# Tuning a minibinder against a Desulfovibrio HdeA/HdeB protein

The target is an HdeA/HdeB family protein from Desulfovibrio, and the binder is a 76-residue helical miniprotein.

Target sequence: MKKLLLLCFLAFSLTGPALADEKIDPAAFICAELVALPTTPFEALQIDGYASAAIGNTVADPQIMALLLEQVYLACQTEPTEKVLTFWQEIRKTMPNTDESPWRADKTTCGDYSANEEDGSGFVIWLDGYNRQKSGKPASVLESDATLNAFLKSCADQPKTLLLDVLGKNAK

Starting binder: MSEEEEKREKRRFRRKMLKKILKILMKNPELRKRFANNPKDLREFIIEFLYNDFGVFDDPDEEIYEIVYKAVKLFR

This is the structural model for those sequences.
């Protein structure tokens, strides 16, 4: 799971249209939709970031994502008209973080992000979902490649600033 | 257009289509019941829906039908 997510997001280091995947609204998924057309990693990370902010979880934990998705999928099969986010939040609350992940909404700085040997592009997607919940606004750095690139450039200039804070200022 | 871009555009279209169809089905219990029992009726609905809402003239991919039918079967 972790290496698969990393491989899926390596395209962020490539030019322009690598982020043509759709920004989604995490609160707009009903369970029938999830079951019929399962989320991509890009979609799932936005949902998990959004759900985590709602329940007070500041840790992005790539090691639990496969189990979390499986449990949400199973729960959704029984309640096709229910919101995915309802089950996602409930199930995420029951899952302790497995390791002290370096990916933390409240602690990871731009310098921490750039210095980490592991590709953090998945954390950026997660954090964008987190920020949308915390701000209560749909503004996103995933809106376009230009917006994402401006955010990353701004972050590179501010190594001591929280990644979340720079993301919030660049979200459109 | 690269192969990866085509896959992403196809998935974006399918996500958008599925959300719109499900909004209709959530409001129409009789349609849910009818389409669950009559696959030909569902196929005809999807063809007309794609023409009317997306301007698609061709018969849909079987994958599109399978995605929508899977959602329909979840409703009772």
């Amino acid at each position: 799971m972790k290496k698969l997510l990393l491989l899926c997001f390596l395209a962020f280091s490539l030019t322009g249209p690598a982020l043509a995947d759709e920004k989604i609204d995490p609160a707009a998924f009903i369970c029938a939709e999830l079951v019929a057309l399962p989320t991509t990693p890009f979609e799932a990370l936005q949902i998990d970031g959004y759900a985590s902010a709602a329940i007070g979880n500041t840790v992005a934990d790539p090691q639990i994502m496969a189990l979390l998705l499986e449990q949400v999928y199973l729960a959704c099969q029984t309640e096709p008209t229910e919101k995915v986010l309802t089950f996602w939040q409930e199930i995420r609350k029951t899952m302790p973080n497995t390791d002290e992940s370096p990916w933390r909404a409240d602690k990871t700085t731009c310098g921490d992000y750039s210095a980490n040997e592991e590709d953090g592009s998945g954390f950026v997607i997660w954090l964008d979902g987190y920020n949308r919940q915390k701000s209560g606004k749909p503004a996103s750095v995933l809106e376009s490649d230009a917006t994402l690139n401006a955010f990353l450039k701004s972050c590179a200039d501010q190594p001591k600033t929280l990644l979340l804070d720079v993301l919030g200022k660049n979200a459109k | 257009m690269s192969e990866e871009e085509e896959k992403r555009e196809k998935r974006r279209f399918r996500r958008k289509m599925l959300k719109k169809i499900l909004k209709i089905l959530m409001k129409n219990p009789e349609l849910r019941k009818r389409f669950a029992n009559n696959p030909k009726d569902l196929r005809e609905f999807i063809i007309e829906f794609l023409y009317n809402d997306f301007g698609v003239f061709d018969d849909p991919d079987e994958e599109i039908y399978e995605i929508v039918y899977k959602a329909v079967k979840l409703f009772r």

The site combines a hydrophobic patch (target A32, V35, A36 and L37) with acidic neighbors (target E33 and E43) and loops around target P38 and P80. The binder meets it with helices 1 and 4. Every structure and change in binding here is computed, not measured.

Each design adds mutations to the baseline, the best binder so far. Residues belong to the binder unless assigned to the target.

## Design 1: I21F, K70R

I21 has no stable target contact, while K70 lies against target V35 and A36. Together, these mutations are predicted to favor binding, and this becomes the baseline.

F21 stays off the interface. R70 gives up target V35 but hydrogen-bonds to the backbone of target A36. Arginine's extra reach may help, though F21 could also contribute.

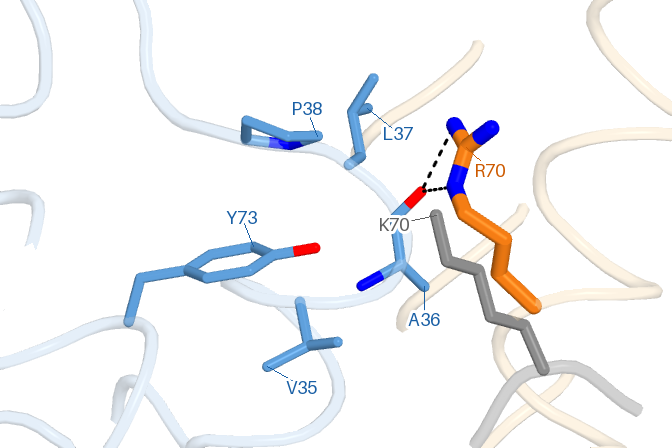
K70R near target V35, A36 and L37, with the old side chain gray, the new one orange and target residues blue. Throughout, dashed lines are the polar contacts of just the one model drawn; the text goes by what most predictions agree on, which may be fewer bonds.

## Design 2: E4K, R11K, L74N, F75M

E4 is off the interface. R11 forms a salt bridge with target E43 and a hydrogen bond to target P38's backbone. L74 and F75 cover target A32 and its surroundings. Predicted affinity falls far below the baseline.

No reliable binding arrangement emerges. Shortening R11 while putting polar asparagine on a hydrophobic patch could weaken both helices' grip.

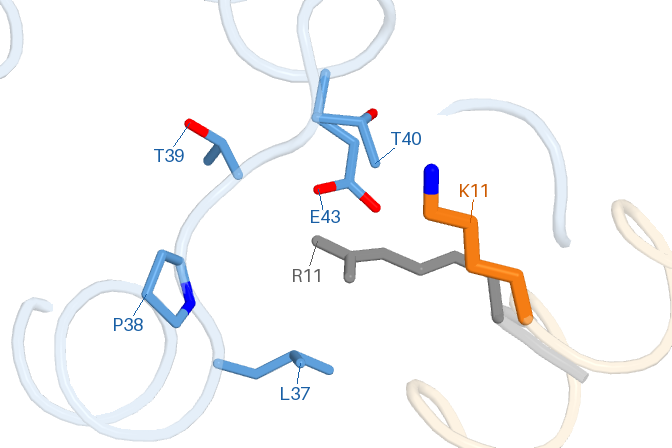
R11K laid onto the earlier pose, near target P38, T40 and E43.

## Design 3: R14M, M26I, F75L

R14 grazes target L37, M26 touches target I30 and T81, and F75 meets target A32, P80 and T81. This variant is a stronger predicted binder and becomes the baseline.

M14 still only grazes, I26 keeps target T81, and L75 keeps target P80, which L74 now also reaches. These modest changes don't clearly explain the gain.

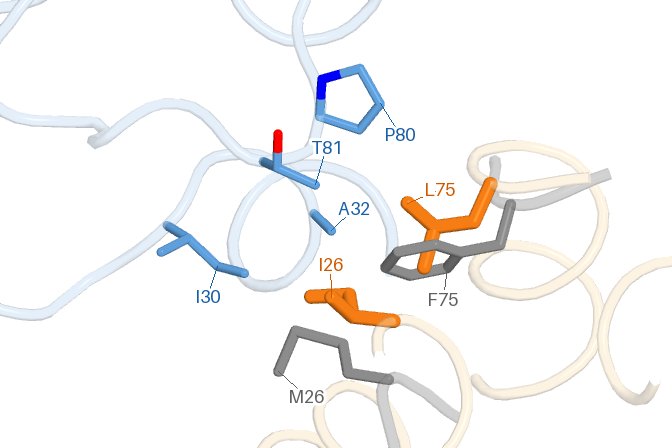
F75L and M26I beside target I30, A32, P80 and T81.

## Design 4: E5K, R15L, K19E, L74F

E5 touches target P17, R15 and K19 form salt bridges with target E43 and E33 respectively, and L74 covers target A32, V35 and P80. The mutations strongly disfavor modelled binding.

F74 reaches more of the target, but K5 loses contact and both salt bridges disappear. Placing acidic E19 near target E33 plausibly adds repulsion.

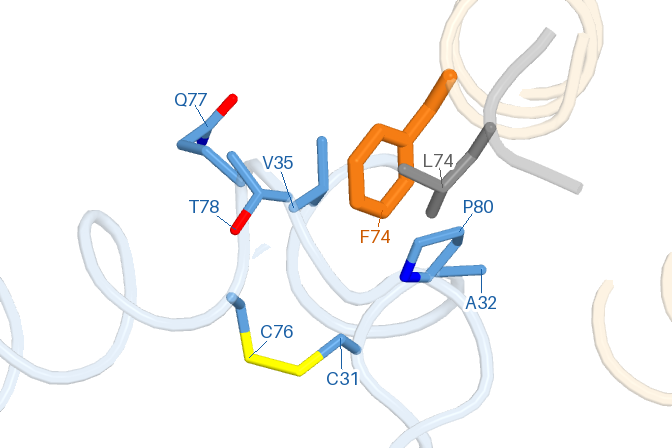
L74F among target C31, A32, V35, Q77 and P80.

## Design 5: R8E, Y51K, I67V, L74A

R8 contacts target P17, D21 and E22, while Y51, in helix 3, is off the interface. I67 rests on target A36 and L37, and L74 on target A32, V35 and P80. Predicted affinity improves, giving a new baseline.

E8 and K51 make no lasting contact, V67 keeps both partners, and A74 keeps only target A32. The binder repositions, and R15 gains a salt bridge with target E33. Smaller side chains may let helix 4 settle better, but no mutation is tested alone.

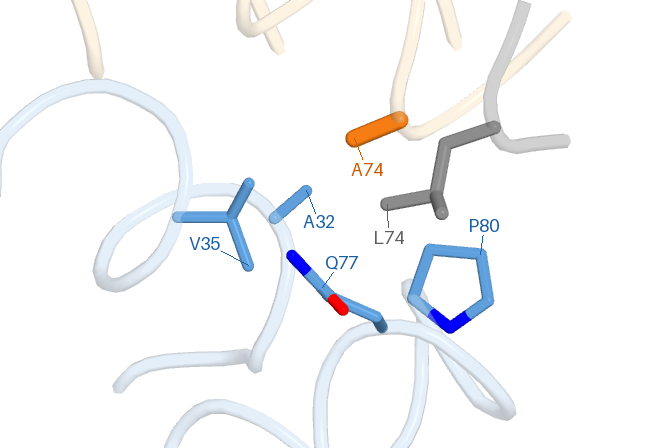
L74A beside target A32, V35, Q77 and P80.

## Design 6: R11H, R12G, R15H, I26V

R11 and R15 both pair with target E43, and R15 also with target E33. R12 touches target E22, and I26 skims target I30. The variant is predicted to be a much weaker binder.

The histidines offer hydrogen bonds in place of salt bridges, while G12 and V26 make only faint contact. Histidine is mostly uncharged at neutral pH, so attraction probably drops, and glycine may loosen helix 1.

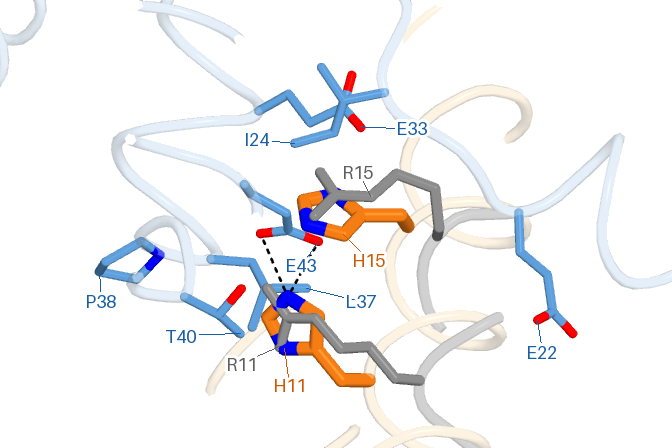
R15H and R11H near target E33, L37, P38 and E43.

## Design 7: E8W, K16S, K19R

E8 has no steady partner, K16 lies along target D21 and E22, and K19 hydrogen-bonds to the backbone of target A20 and K23. In the prediction, these mutations disfavor binding.

W8 finds no partner and S16 loses most contact. R19 gains a salt bridge with target E33, but that apparently cannot offset the other changes, including M14 leaving target L37.

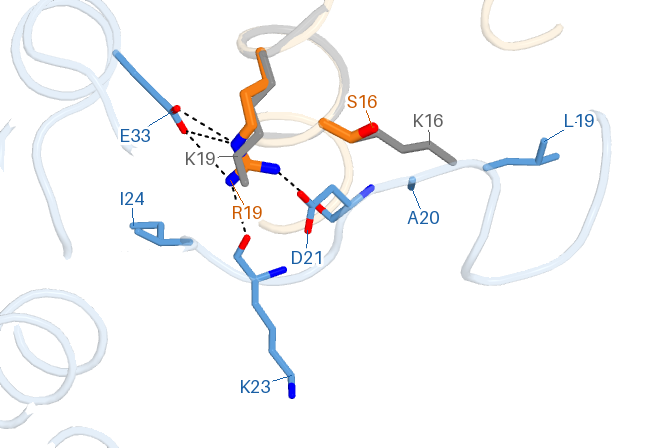
K19R and K16S near target A20, D21, K23 and E33, with the old binder laid onto the new pose.

## Design 8: E4Q, R70D, L75I

E4 is off the interface, R70 bonds to target A36's backbone, and L75 touches target A32 and P80. Computed affinity drops sharply.

Q4 stays unengaged and I75 adds target T81, but D70 loses the hydrogen bond. Aspartate cannot donate one to a backbone carbonyl, and its charge probably suits this acidic site poorly.

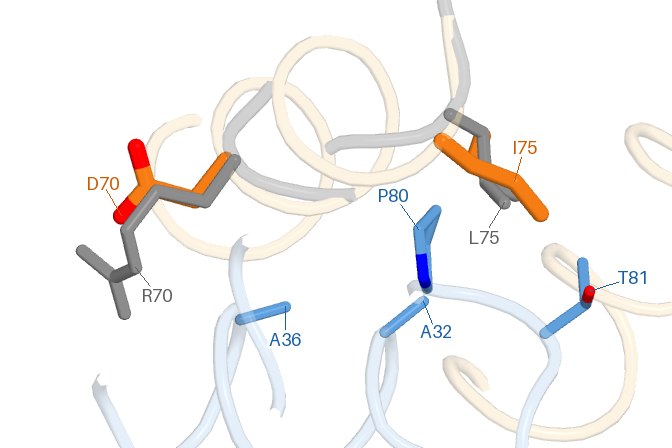
L75I and R70D near target A32, A36, P80 and T81, with the old binder laid onto the new pose.

## Design 9: E4R, A74G

E4 has no target partner, and A74 sits against target A32. This variant is expected to bind more weakly than the baseline.

R4 makes no stable contact, and G74 only brushes target P80. Removing alanine's methyl group likely costs both hydrophobic contact and helix stability.

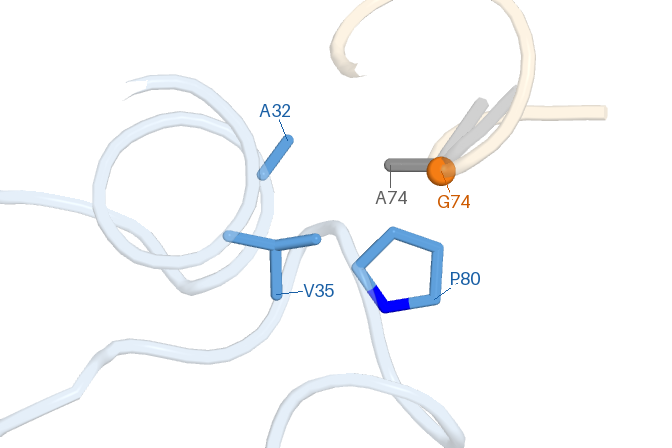
A74G beside target A32, V35 and P80.

## Design 10: E4M, E9Q, V67Q

E4 and E9 are off the interface, while V67 covers target A36 and L37. The combination heavily disfavors predicted binding.

M4 and Q9 remain unengaged, Q67 largely withdraws, and L18 loses target L37. Polar glutamine seems a poor match for this hydrophobic patch.

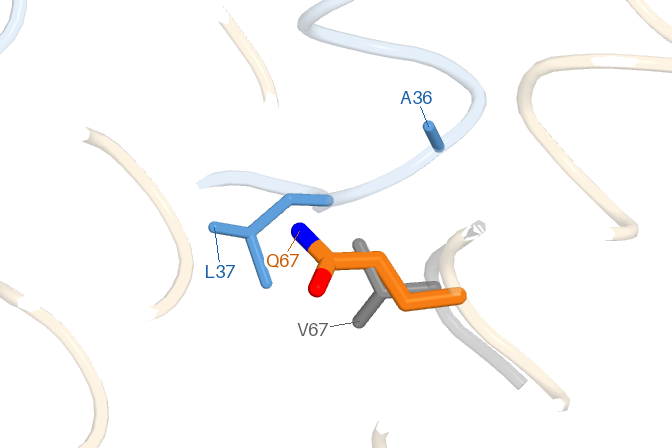
V67Q opposite target A36 and L37.

## Design 11: E8Q, R12L, R70E, A71E

E8 is unengaged, R12 touches target E22, R70 bonds to target A36, and A71 just reaches that same alanine. Modelled affinity is greatly diminished.

Q8 gains a hydrogen bond to target E22, but L12 leaves that residue and E70 loses the backbone bond. E71 sits near target E33, so added negative charge is again a plausible problem.

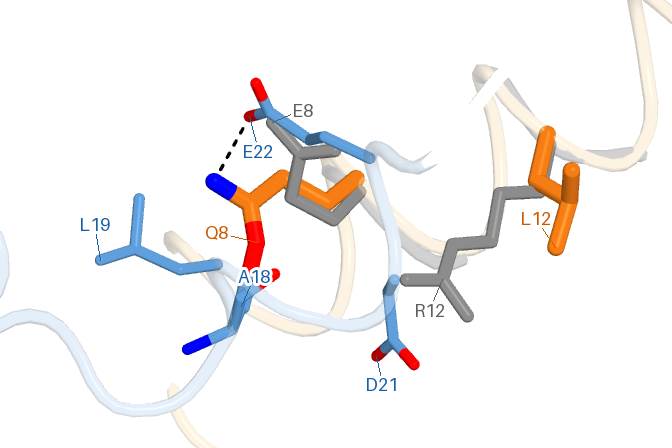
R12L and E8Q near target D21 and E22, with the old binder laid onto the new pose.

## Design 12: E4D, M14F, R15Y

E4 is off the interface, M14 leans on target L37, and R15 bridges target E33 and E43. The result is a far weaker predicted binder.

Its placement is too uncertain to read contacts from. Adjacent aromatic rings may crowd the surface around target L37, and tyrosine cannot replace the salt bridges.

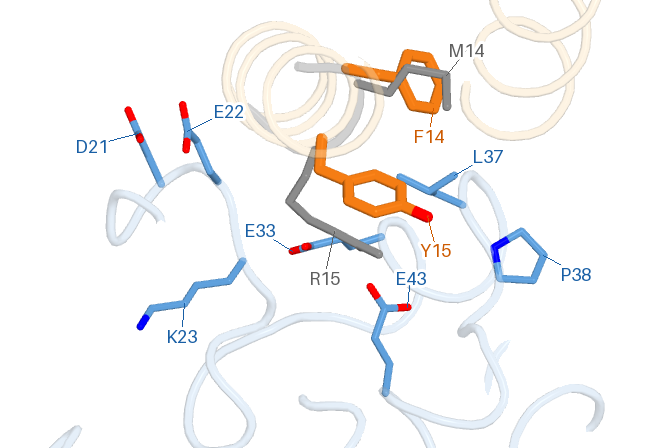
R15Y and M14F laid onto the earlier pose, near target E33, L37 and E43.

## Design 13: R15I, L18A, R70Q

R15 pairs with target E33 and E43, L18 lies across target E33, A36 and L37, and R70 bonds to target A36. These mutations are predicted to disfavor binding severely.

No dependable complex is found. Removing two positive charges while shrinking a central hydrophobic side chain may leave too little to hold the binder in place.

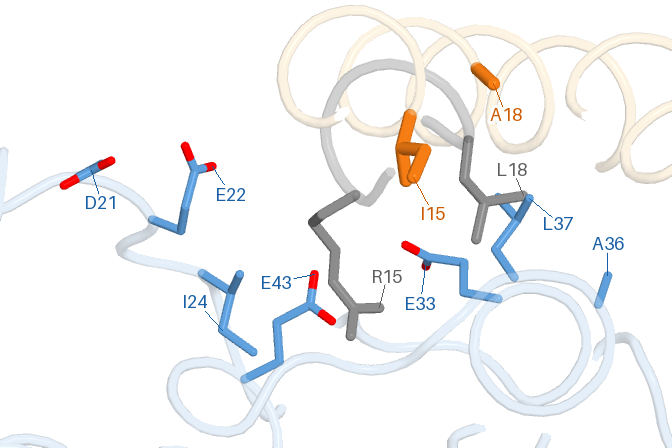
R15I and L18A near target E33, A36, L37 and E43.

## Design 14: E4M, K19S

E4 contacts nothing steadily, whereas K19 touches target D21 and E33 and bonds to the backbone of target A20 and K23. Predicted affinity falls steeply.

M4 stays unengaged, S19 only skims target E33, and the binder shifts. Serine is probably too short to reach lysine's partners, although M4's effect is not separated out.

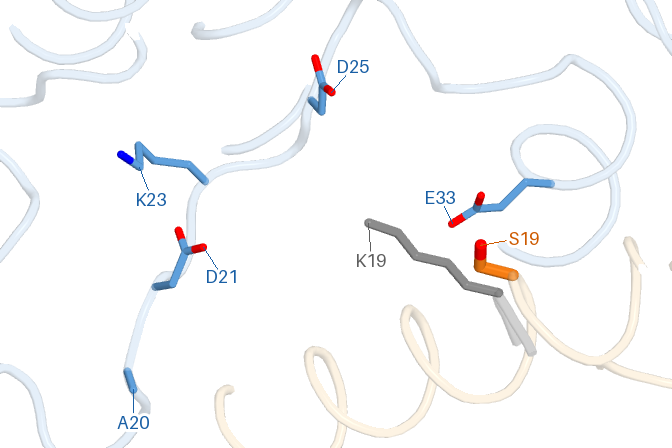
K19S near target A20, D21, K23 and E33.

## Design 15: E8D, R11H

E8 is off the interface, while R11 engages target L37, P38, T40 and E43. The variant is a weaker binder in the prediction.

D8 remains unengaged. H11 still touches target L37 and T40, but loses the bond to target P38 and trades the salt bridge for a hydrogen bond. This suggests that arginine's length and charge matter here.

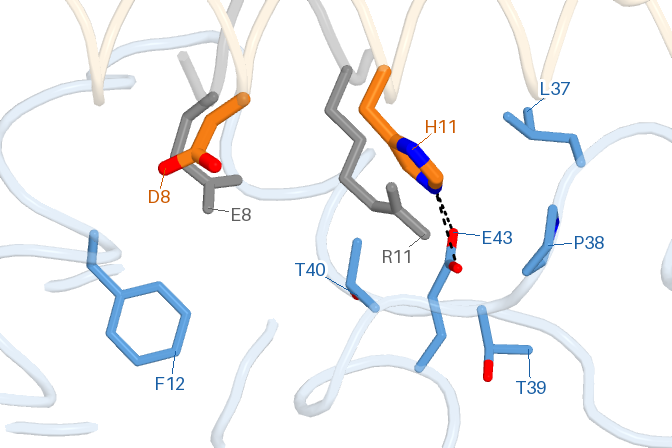
R11H and E8D, with target L37, P38, T40 and E43.

## Design 16: E5S, R15I, L75V

E5 is unengaged, R15 pairs with target E33 and E43, and L75 touches target A32 and P80. The mutations have a roughly neutral influence on predicted binding, so the baseline stays.

S5 finds no partner and V75 makes lighter contact. I15 keeps only target E22 and K23, but K19 gains a salt bridge with target E33, perhaps compensating. R15 is thus replaceable in this setting, which casts suspicion on L18A and R70Q in design 13.

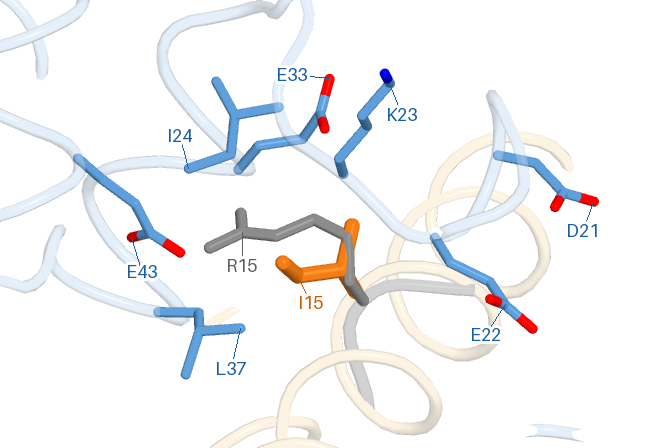
R15I near target E22, K23, E33 and E43.

## The best design

Design 5 is the best overall, with a confidently modelled interface and far better predicted binding than the start. It carries R8E, R14M, I21F, M26I, Y51K, I67V, K70R, L74A and F75L.

Final binder: MSEEEEKEEKRRFMRKMLKKFLKILIKNPELRKRFANNPKDLREFIIEFLKNDFGVFDDPDEEIYEVVYRAVKALR

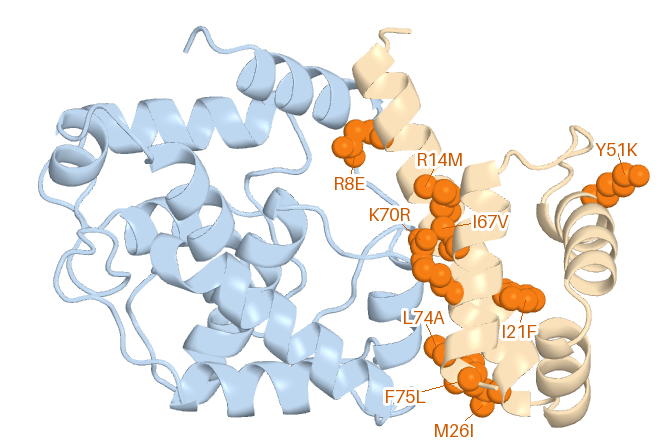
The final complex, with the target pale blue, the binder pale orange and side chains that differ from the start as orange spheres.

## What this target wants

Because mutations came in groups, these preferences are inferences. On helix 1, the predictions favor long, positive side chains: R11 for target P38 and E43, and K19 for the stretch from target A20 to K23 and for target E33. R15 fits between the target's glutamates, although isoleucine is tolerated in one combination.

Over target A32, A36 and L37, they favor hydrophobic residues: L18, L22 (never varied), V67, a small A74, and L75 reaching toward target P80. R70 adds a backbone hydrogen bond at target A36.

The predictions argue against acidic residues at 19, 70 or 71, histidine at 11, serine at 19, polar residues at 67 or 74, glycine within the binding helices, and paired aromatics at 14 and 15.